# Reading a minibinder interface against an endodeoxyribonuclease

The target is an endodeoxyribonuclease with this sequence: MILELKIETQLVNWNEIAKMCWSSDKNKYGRTKKRQQLFIKHEIRNQIDVENYFGANNTTVYYEWHTSTHLDLGNMTAGEKFLADSINELELWDDDRYIQEIKHKRVVDKENYVIVRIKGAKKK

The starting minibinder has this sequence: VETGAERRARRPQHGQQIRALNRIVQAQVDEQEARYERGEITKEELDRIEDALFDGFERQAEEIDAN

A model of the two together, with the target as the first chain:
Amino acid sequence: MILELKIETQLVNWNEIAKMCWSSDKNKYGRTKKRQQLFIKHEIRNQIDVENYFGANNTTVYYEWHTSTHLDLGNMTAGEKFLADSINELELWDDDRYIQEIKHKRVVDKENYVIVRIKGAKKK
Amino acid sequence: VETGAERRARRPQHGQQIRALNRIVQAQVDEQEARYERGEITKEELDRIEDALFDGFERQAEEIDAN
Repeated sequence: MILELKIETQLVNWNEIAKMCWSSDKNKYGRTKKRQQLFIKHEIRNQIDVENYFGANNTTVYYEWHTSTHLDLGNMTAGEKFLADSINELELWDDDRYIQEIKHKRVVDKENYVIVRIKGAKKK
Repeated sequence: VETGAERRARRPQHGQQIRALNRIVQAQVDEQEARYERGEITKEELDRIEDALFDGFERQAEEIDAN
């Protein structure tokens, strides 16, 4: 099974995380994570069915980062954690430890969004 | 086998509504963070406003998903 998800927002990048770590606002990282994961979970919920479940099966996860900005791929991959944690919370798999391979790709585009593709055997 | 057309028919309005809601909430957060940077509100006020915006987003998103 290949599950393809489109997340239509610009996620936090590593530069922004670094600024939050140096900020006097000690809760900013946590609030940012909560906000983005709330959006991610609701957007994913509208793109899945009950059969989109991987259980403990091994998976390969592809992240295709579409950007209209000059952000490099390494900087954009910060959002991977928010995406994976949201997938965990939606219980599309039993645990992210069964991810065997992660691939990232940068695509120049007019809009900012990420395509997540999860490839693996579905679990009944 | 479910077709692509069947998937699109199930959720077209919910996806559009959630994305529109997210854009509105993001713009509100950005404005309030700018107000904090300008000294117009305190950190405590910013925290309360952002918490209220996240709670509102959650409620409205659940309503969208339920309809």

All structures and outcomes here are computational predictions, and none has been tested by experiment.

## The binder's second helix and the loop before it

The first trial, Ile18→Ser + Asp47→Glu, ranks about level with the starting design. It puts a small polar residue in the binder's second helix and lengthens an acid in the third. Neither design can be placed reliably on the target, so there are no contacts to compare. The start remains the parent sequence, the best design so far and the basis for the next trial.

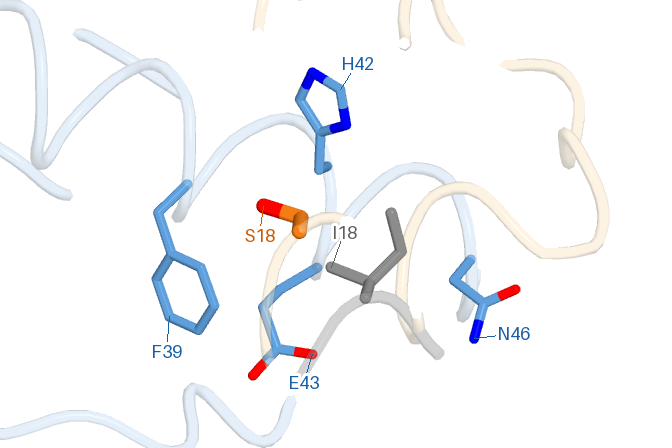
Ile18→Ser near target Phe39, His42, Glu43 and Asn46, with the old side chain in gray, the new one in orange and target residues in blue. Only one of the repeated predictions is pictured each time, with dashes for its possible hydrogen bonds; the description keeps to bonds found in a majority of the models.

Arg11→His ranks far better and becomes the parent sequence. The binder now takes up a well-defined position, with His11 in its loop resting against target Asn46. A compact, mostly neutral ring may fit here more easily than a long, positive arginine, although this contact alone hardly explains so large a gain.

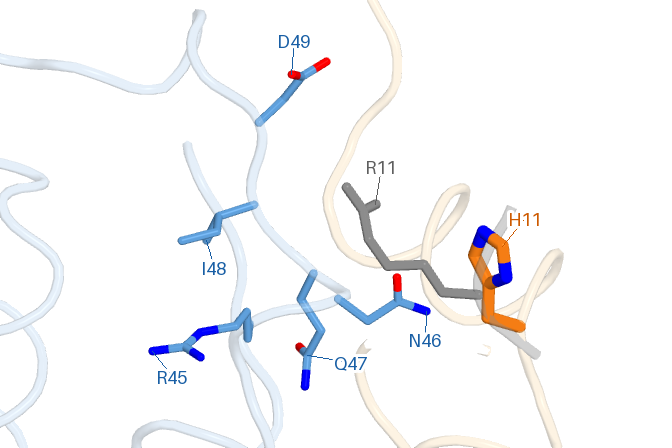
Arg11→His beside the target stretch from Arg45 to Asp49.

With Arg19→Ile, the design ranks far worse. In the parent sequence, Arg19 reaches from the second helix to lie against target Glu8 and Phe39, forming salt bridges with Glu8 and Glu43. Isoleucine has neither the reach nor the charge for those acids, which probably explains why the variant has no dependable placement.

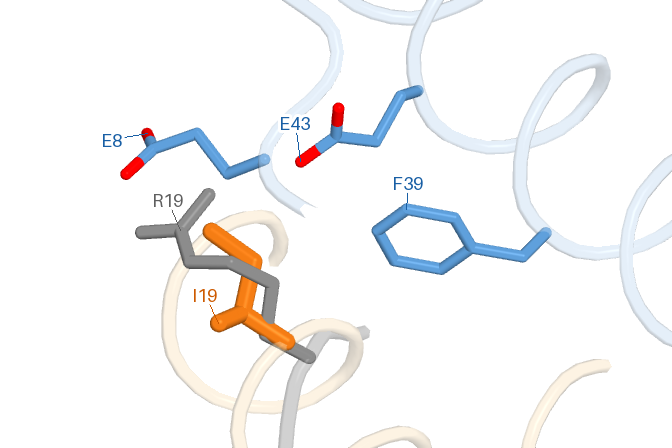
Arg19→Ile with target Glu8, Phe39 and Glu43.

Arg19→Asp + Gln26→Val ranks much worse, leaving the binder's position uncertain. Aspartate brings a negative charge to a site facing the target's glutamates, while binder Gln26 only grazes target Arg35 in the parent sequence. Position 19 is the likelier cause, but valine, a poor helix former, could contribute.

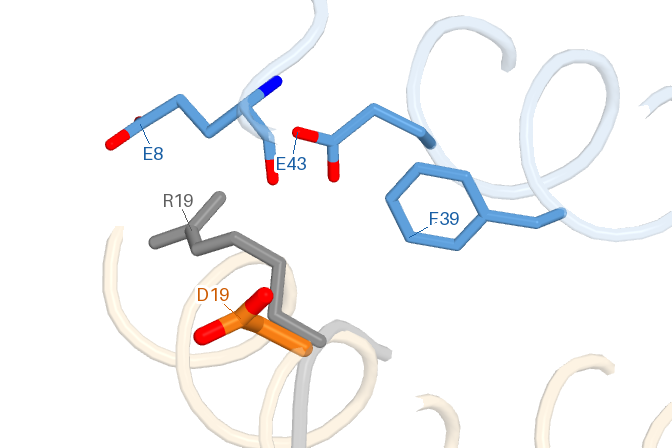
Arg19→Asp, overlaid on the parent sequence's pose, with target Glu8, Phe39 and Glu43.

## The middle of the binder's third helix

Glu2→Leu + Phe54→Trp ranks better, and both changes carry forward. Position 2 has no lasting contact with the target in either form. Binder Phe54 lies against target Arg31, Lys34 and Arg35, whereas Trp54 keeps only Arg35. A broad aromatic ring generally suits an arginine neighbor.

Elsewhere, binder Glu58 now meets target Leu38, binder Glu33 is no longer close to the like charge of target Asp25, and binder Glu50 stops leaning on target Arg31. The gain may come from this resettling, and neither change can take sole credit.

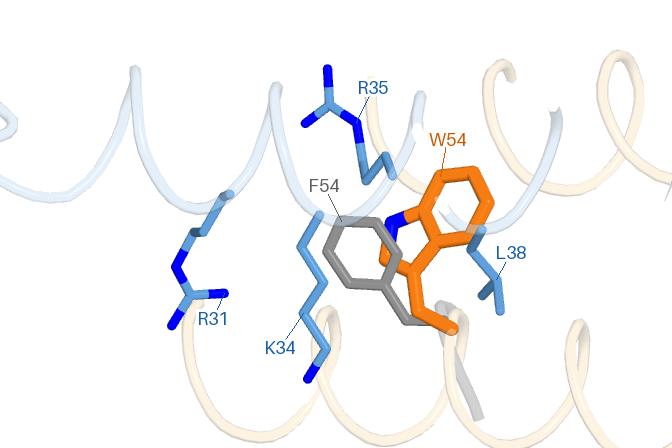
Phe54→Trp among target Arg31, Lys34, Arg35 and Leu38.

The next trial, Phe57→Ile, ranks far worse. Binder Phe57 covers target Leu38 and Phe39, a hydrophobic patch on a heavily charged helix, and with isoleucine no clear binding arrangement emerges. Being hydrophobic is apparently not enough, and the ring's reach and flat surface may be what the patch needs.

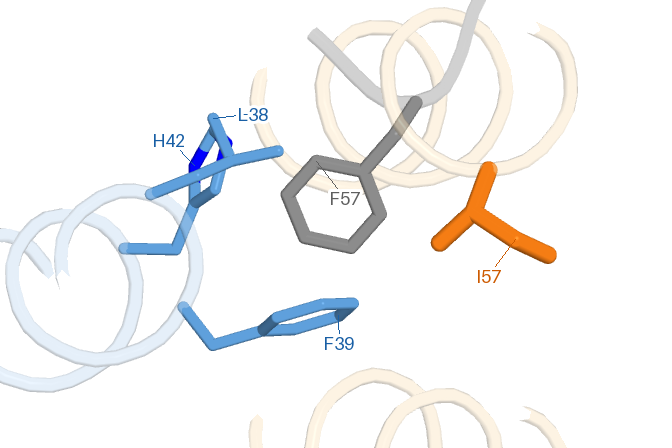
Phe57→Ile facing target Leu38, Phe39 and His42.

Shortening an acid with Glu58→Asp ranks better, giving a new parent sequence. Asp58 keeps the contact with target Leu38 and adds a salt bridge to Lys41 and a hydrogen bond to His42. Binder Asp55 also pairs with target Lys34, while binder Ile18 loses touch with target Glu43. Since the charge is unchanged, the likely benefit is geometric: the shorter side chain holds its carboxylate where the target's polar groups can meet it.

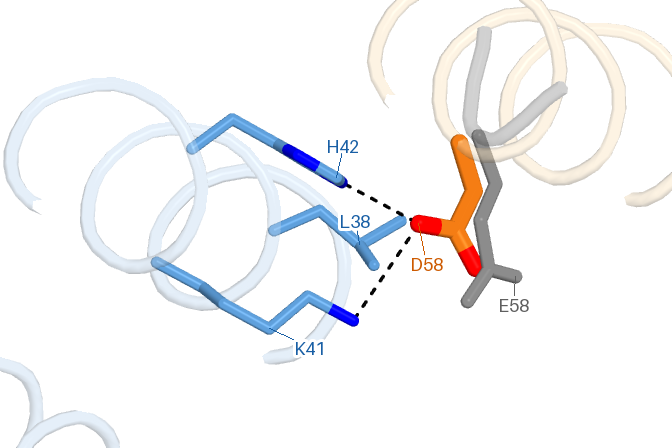
Glu58→Asp with target Leu38, Lys41 and His42.

## The end of the target helix and the neighboring strand

Asp65→Ala ranks worse. Near the end of the binder's third helix, Asp65 sits against target His42 and Arg45, with a hydrogen bond to the first and a salt bridge to the second. Alanine merely brushes target Arg45 and Asn46, and binder His11 loses its contact with Asn46. The acid seems to help fasten this end of the binder.

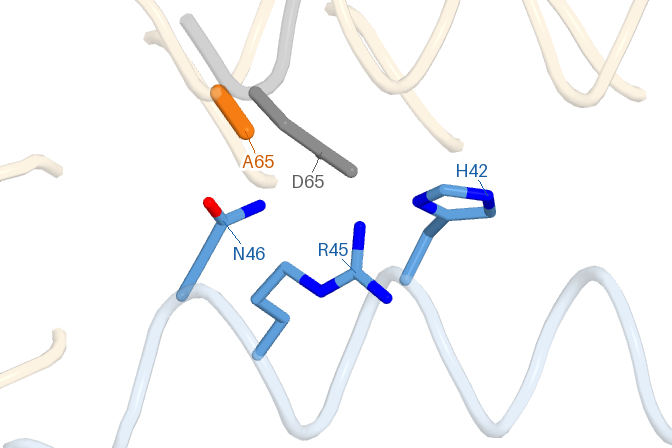
Asp65→Ala near target His42, Arg45 and Asn46.

Arg19→Lys ranks far below the parent sequence. Lysine still lies against target Glu8 and Phe39 and keeps the salt bridge to Glu8, but the one to Glu43 is gone. This suggests that positive charge alone is insufficient, and that arginine's wide guanidinium group matters because it can span both acids.

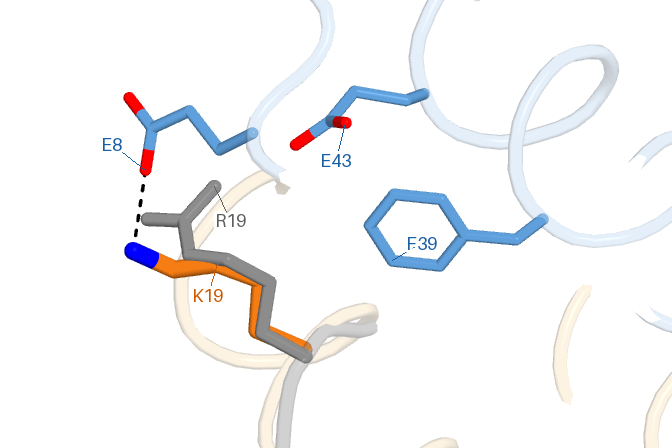
Arg19→Lys beside target Glu8, Phe39 and Glu43.

The pair Arg8→Lys + Glu62→Asn ranks worse. In the binder's first helix, Arg8 forms a salt bridge with target Glu4, touches Lys6 and hydrogen-bonds to Gln47. Lys8 instead pairs with target Glu8 and Glu43 and bonds to the backbone of Lys6. Binder Asn62 gives up contact with target His42 and trades a salt bridge to Arg45 for a hydrogen bond.

Binder Gly4 also gains a backbone hydrogen bond with target Glu4, and binder His11 leaves target Asn46. New contacts evidently do not guarantee a better design, though the trial cannot say which change is responsible.

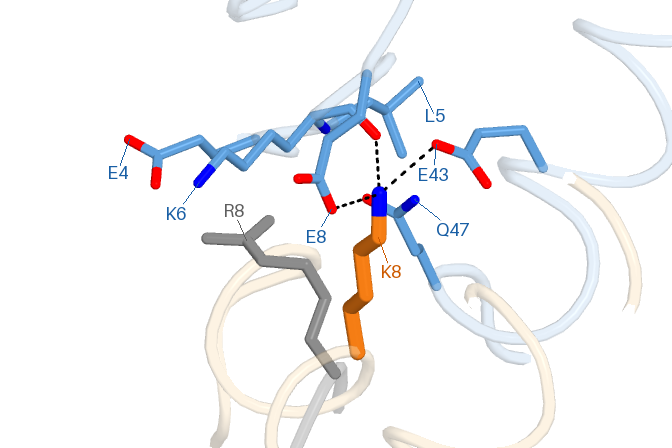
Arg8→Lys with target Glu4, Lys6, Glu8, Glu43 and Gln47.

With Ala61→Tyr, the design ranks much worse. Binder Ala61 sits directly against target His42, and the tyrosine variant cannot be positioned with confidence. The helices probably approach so closely here that a methyl group fits and a large ring does not.

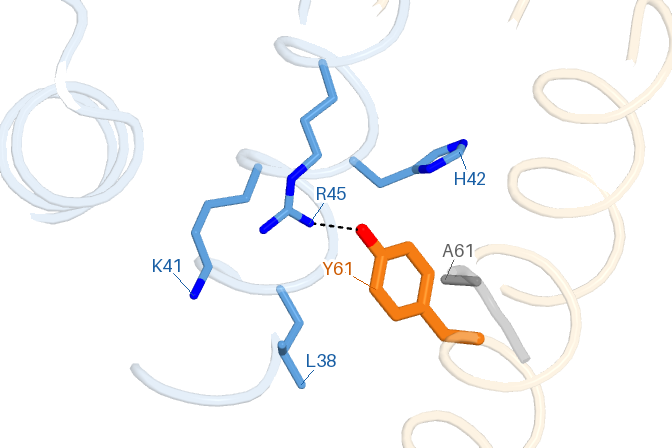
Ala61→Tyr opposite target Leu38, Lys41, His42 and Arg45.

Asp65→Thr ranks worse than the parent sequence. Threonine only skims target Asn46, without aspartate's links to His42 and Arg45. Binder His11 and His14 both lose target Asn46, and binder Arg8 loses its salt bridge to target Glu4. A neutral hydroxyl appears to be a poor substitute for the carboxylate.

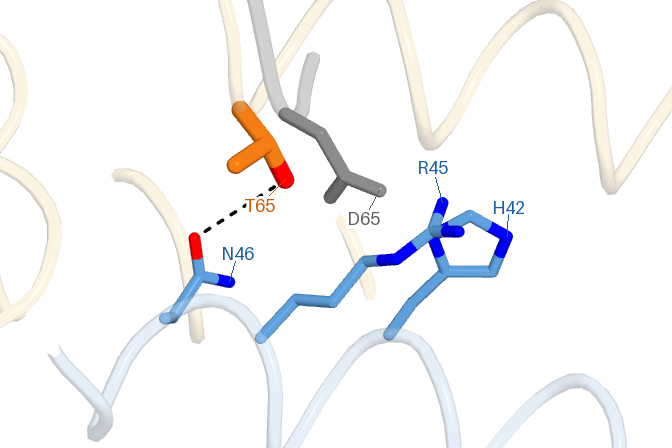
Asp65→Thr near target His42, Arg45 and Asn46.

The combination Val1→Pro + Asp65→Thr also ranks worse. Either residue at binder position 1 makes only glancing contact with target Glu51. Thr65 again lacks the acid's interactions, and binder His11 and His14 again part from target Asn46. The pattern resembles that of threonine alone, with no sign of rescue by proline.

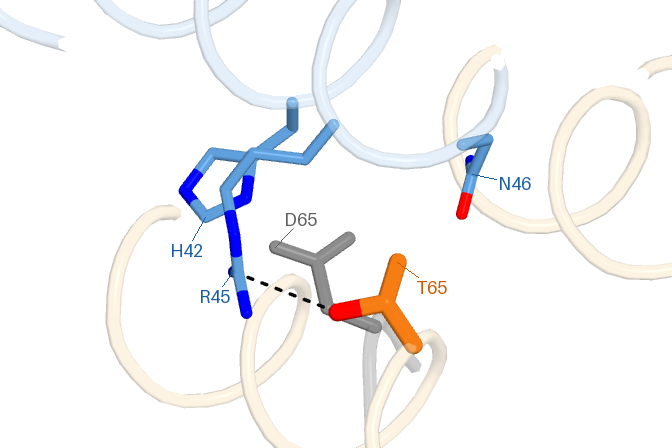
Asp65→Thr in the paired variant, with target His42, Arg45 and Asn46.

Arg8→Gln + Ile18→Val ranks far worse, with no trustworthy placement. Glutamine removes the charge that pairs with target Glu4, and valine trims a side chain that rests on target Phe39 and His42. Either loss could matter, and this trial does not separate them.

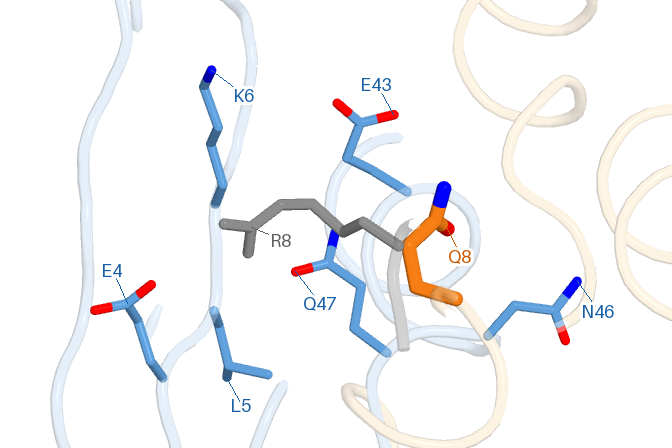
Arg8→Gln, overlaid on the parent sequence's pose, with target Glu4, Lys6, Glu43 and Gln47.

Arg19→Tyr ranks much worse, and the binder's position is unresolved. Tyrosine could in principle lie against target Phe39, but it cannot replace the salt bridges to Glu8 and Glu43. Like the isoleucine, aspartate and lysine variants, it points to a need for both arginine's charge and its shape.

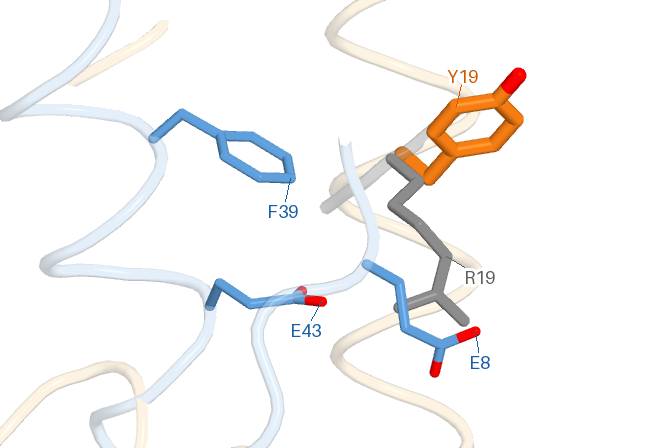
Arg19→Tyr, overlaid on the parent sequence's pose, with target Glu8, Phe39 and Glu43.

Next, Ile18→Leu + Asp51→Asn ranks far worse. Leu18 keeps the contacts with target Phe39 and His42 and adds Glu43. Binder Asp51 lightly touches target Arg31 and Lys34, while Asn51 brushes only Lys34.

Farther away, binder Arg8 loses its salt bridge to target Glu4, and binder His11 loses target Asn46. Binder Lys43 is no longer close to target Arg31 and bonds to the backbone of target Ser24. A shifted fit or the missing negative charge might be costly, but the contacts do not clearly explain the size of the drop.

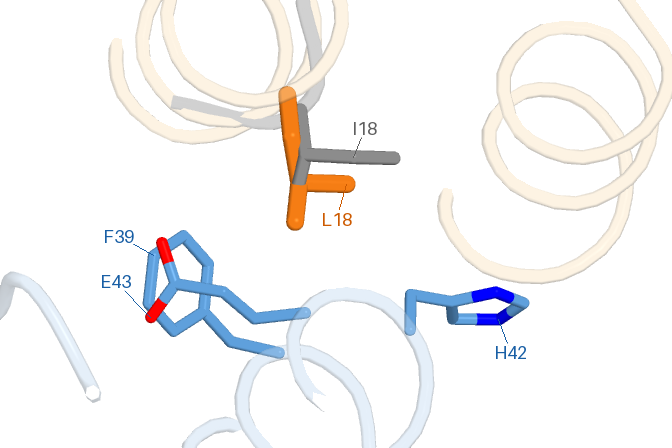
Ile18→Leu against target Phe39, His42 and Glu43.

With Arg7→Leu + Asp65→Tyr, the design ranks much worse and yields no reliable complex. In the parent sequence, Arg7 lies along target Gln47 and Ile48 and hydrogen-bonds to the Gln47 backbone, which a leucine side chain cannot do. Tyrosine replaces the acid facing target His42 and Arg45 with a bulky ring. Both changes plausibly contribute.

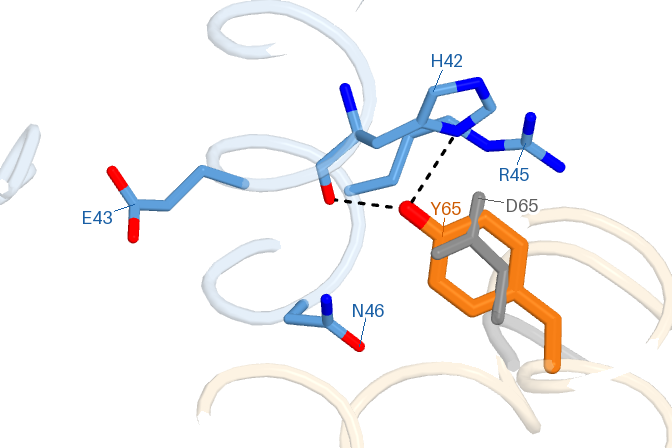
Asp65→Tyr with target His42, Glu43, Arg45 and Asn46.

## Charged positions along the binder's third helix

Glu50→Leu + Asp58→Tyr ranks far worse, and the binder has no settled position. Leucine removes the acid that pairs with target Arg31, while tyrosine removes the one that engages target Lys41 and His42. Stripping negative charge from opposite this basic helix is a likely cause, though tyrosine's bulk may also count.

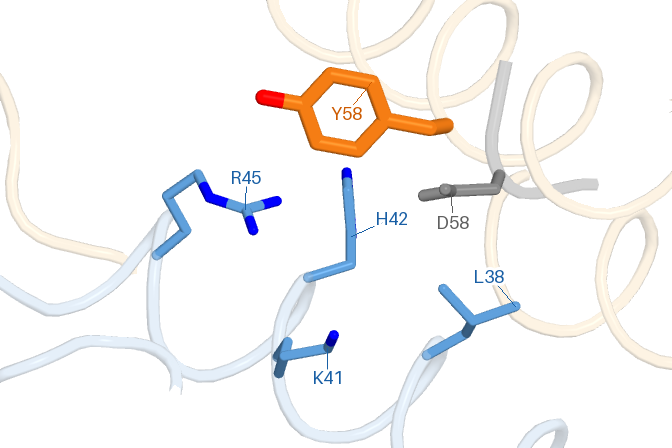
Asp58→Tyr facing target Leu38, Lys41, His42 and Arg45.

Lys43→Asn + Glu62→Ala ranks better, and both changes are kept. Binder Lys43 forms a salt bridge with target Asp25 but also sits near the positive target Arg31. Neutral Asn43 hydrogen-bonds to Asp25, presumably without that repulsion. Binder Ala62 gives up the salt bridge to target Arg45 and only grazes His42.

Meanwhile, binder Tyr36 gains hydrogen bonds to the side chain and backbone of target Ser24, although binder Glu33 is again near the like charge of target Asp25. The gain belongs to the pair of changes, but it suggests that the salt bridge from position 62 is dispensable in this setting.

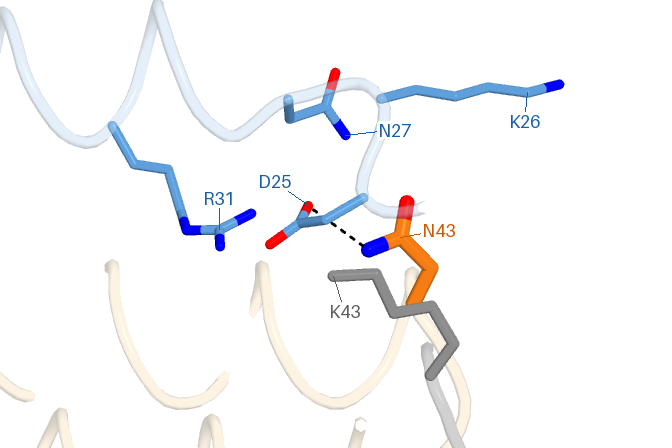
Lys43→Asn beside target Asp25, Lys26, Asn27 and Arg31.

## The whole interface

The best design overall carries Glu2→Leu + Arg11→His + Lys43→Asn + Phe54→Trp + Glu58→Asp + Glu62→Ala. It ranks far better than the start and has a confidently predicted interface.

Its sequence is: VLTGAERRARHPQHGQQIRALNRIVQAQVDEQEARYERGEITNEELDRIEDALWDGFDRQAAEIDAN

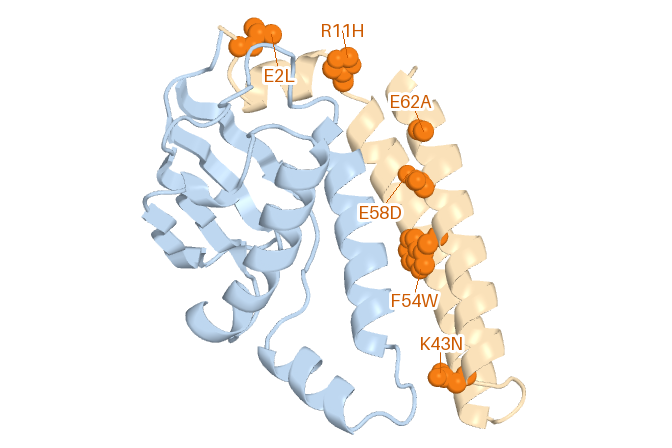
The final complex, with the target in pale blue, the binder in pale orange and the side chains that differ from the start as orange spheres.

The predictions favor a closely fitted hydrophobic center. Binder Ile18, an aromatic Phe57 and a small Ala61 together cover target Leu38, Phe39 and His42, with binder Trp54 nearby on target Arg35.

Around that center, they favor polar side chains of particular shapes. The clearest cases on the binder are Arg19 spanning target Glu8 and Glu43, His11 beside target Asn46, a short Asp58 for target Lys41 and His42, and Asp65 for target His42 and Arg45.

The remaining preferences are less certain, since they rest on paired changes or modelled contacts. Binder Arg7 and Arg8 reach target Gln47 and the nearby acids Glu4, Asp49 and Glu51. Binder acids at 47, 50, 51 and 55 complement target Arg31 and Lys34, while neutral binder Tyr36 and Asn43 hydrogen-bond to the target loop at Ser24 and Asp25.

The predictions argue against arginine at binder position 11, losing the ring at 57, placing a large ring at 61 and removing the acid at 65. They also warn against assuming that a similar residue will serve: at position 19, even lysine ranks far worse than arginine.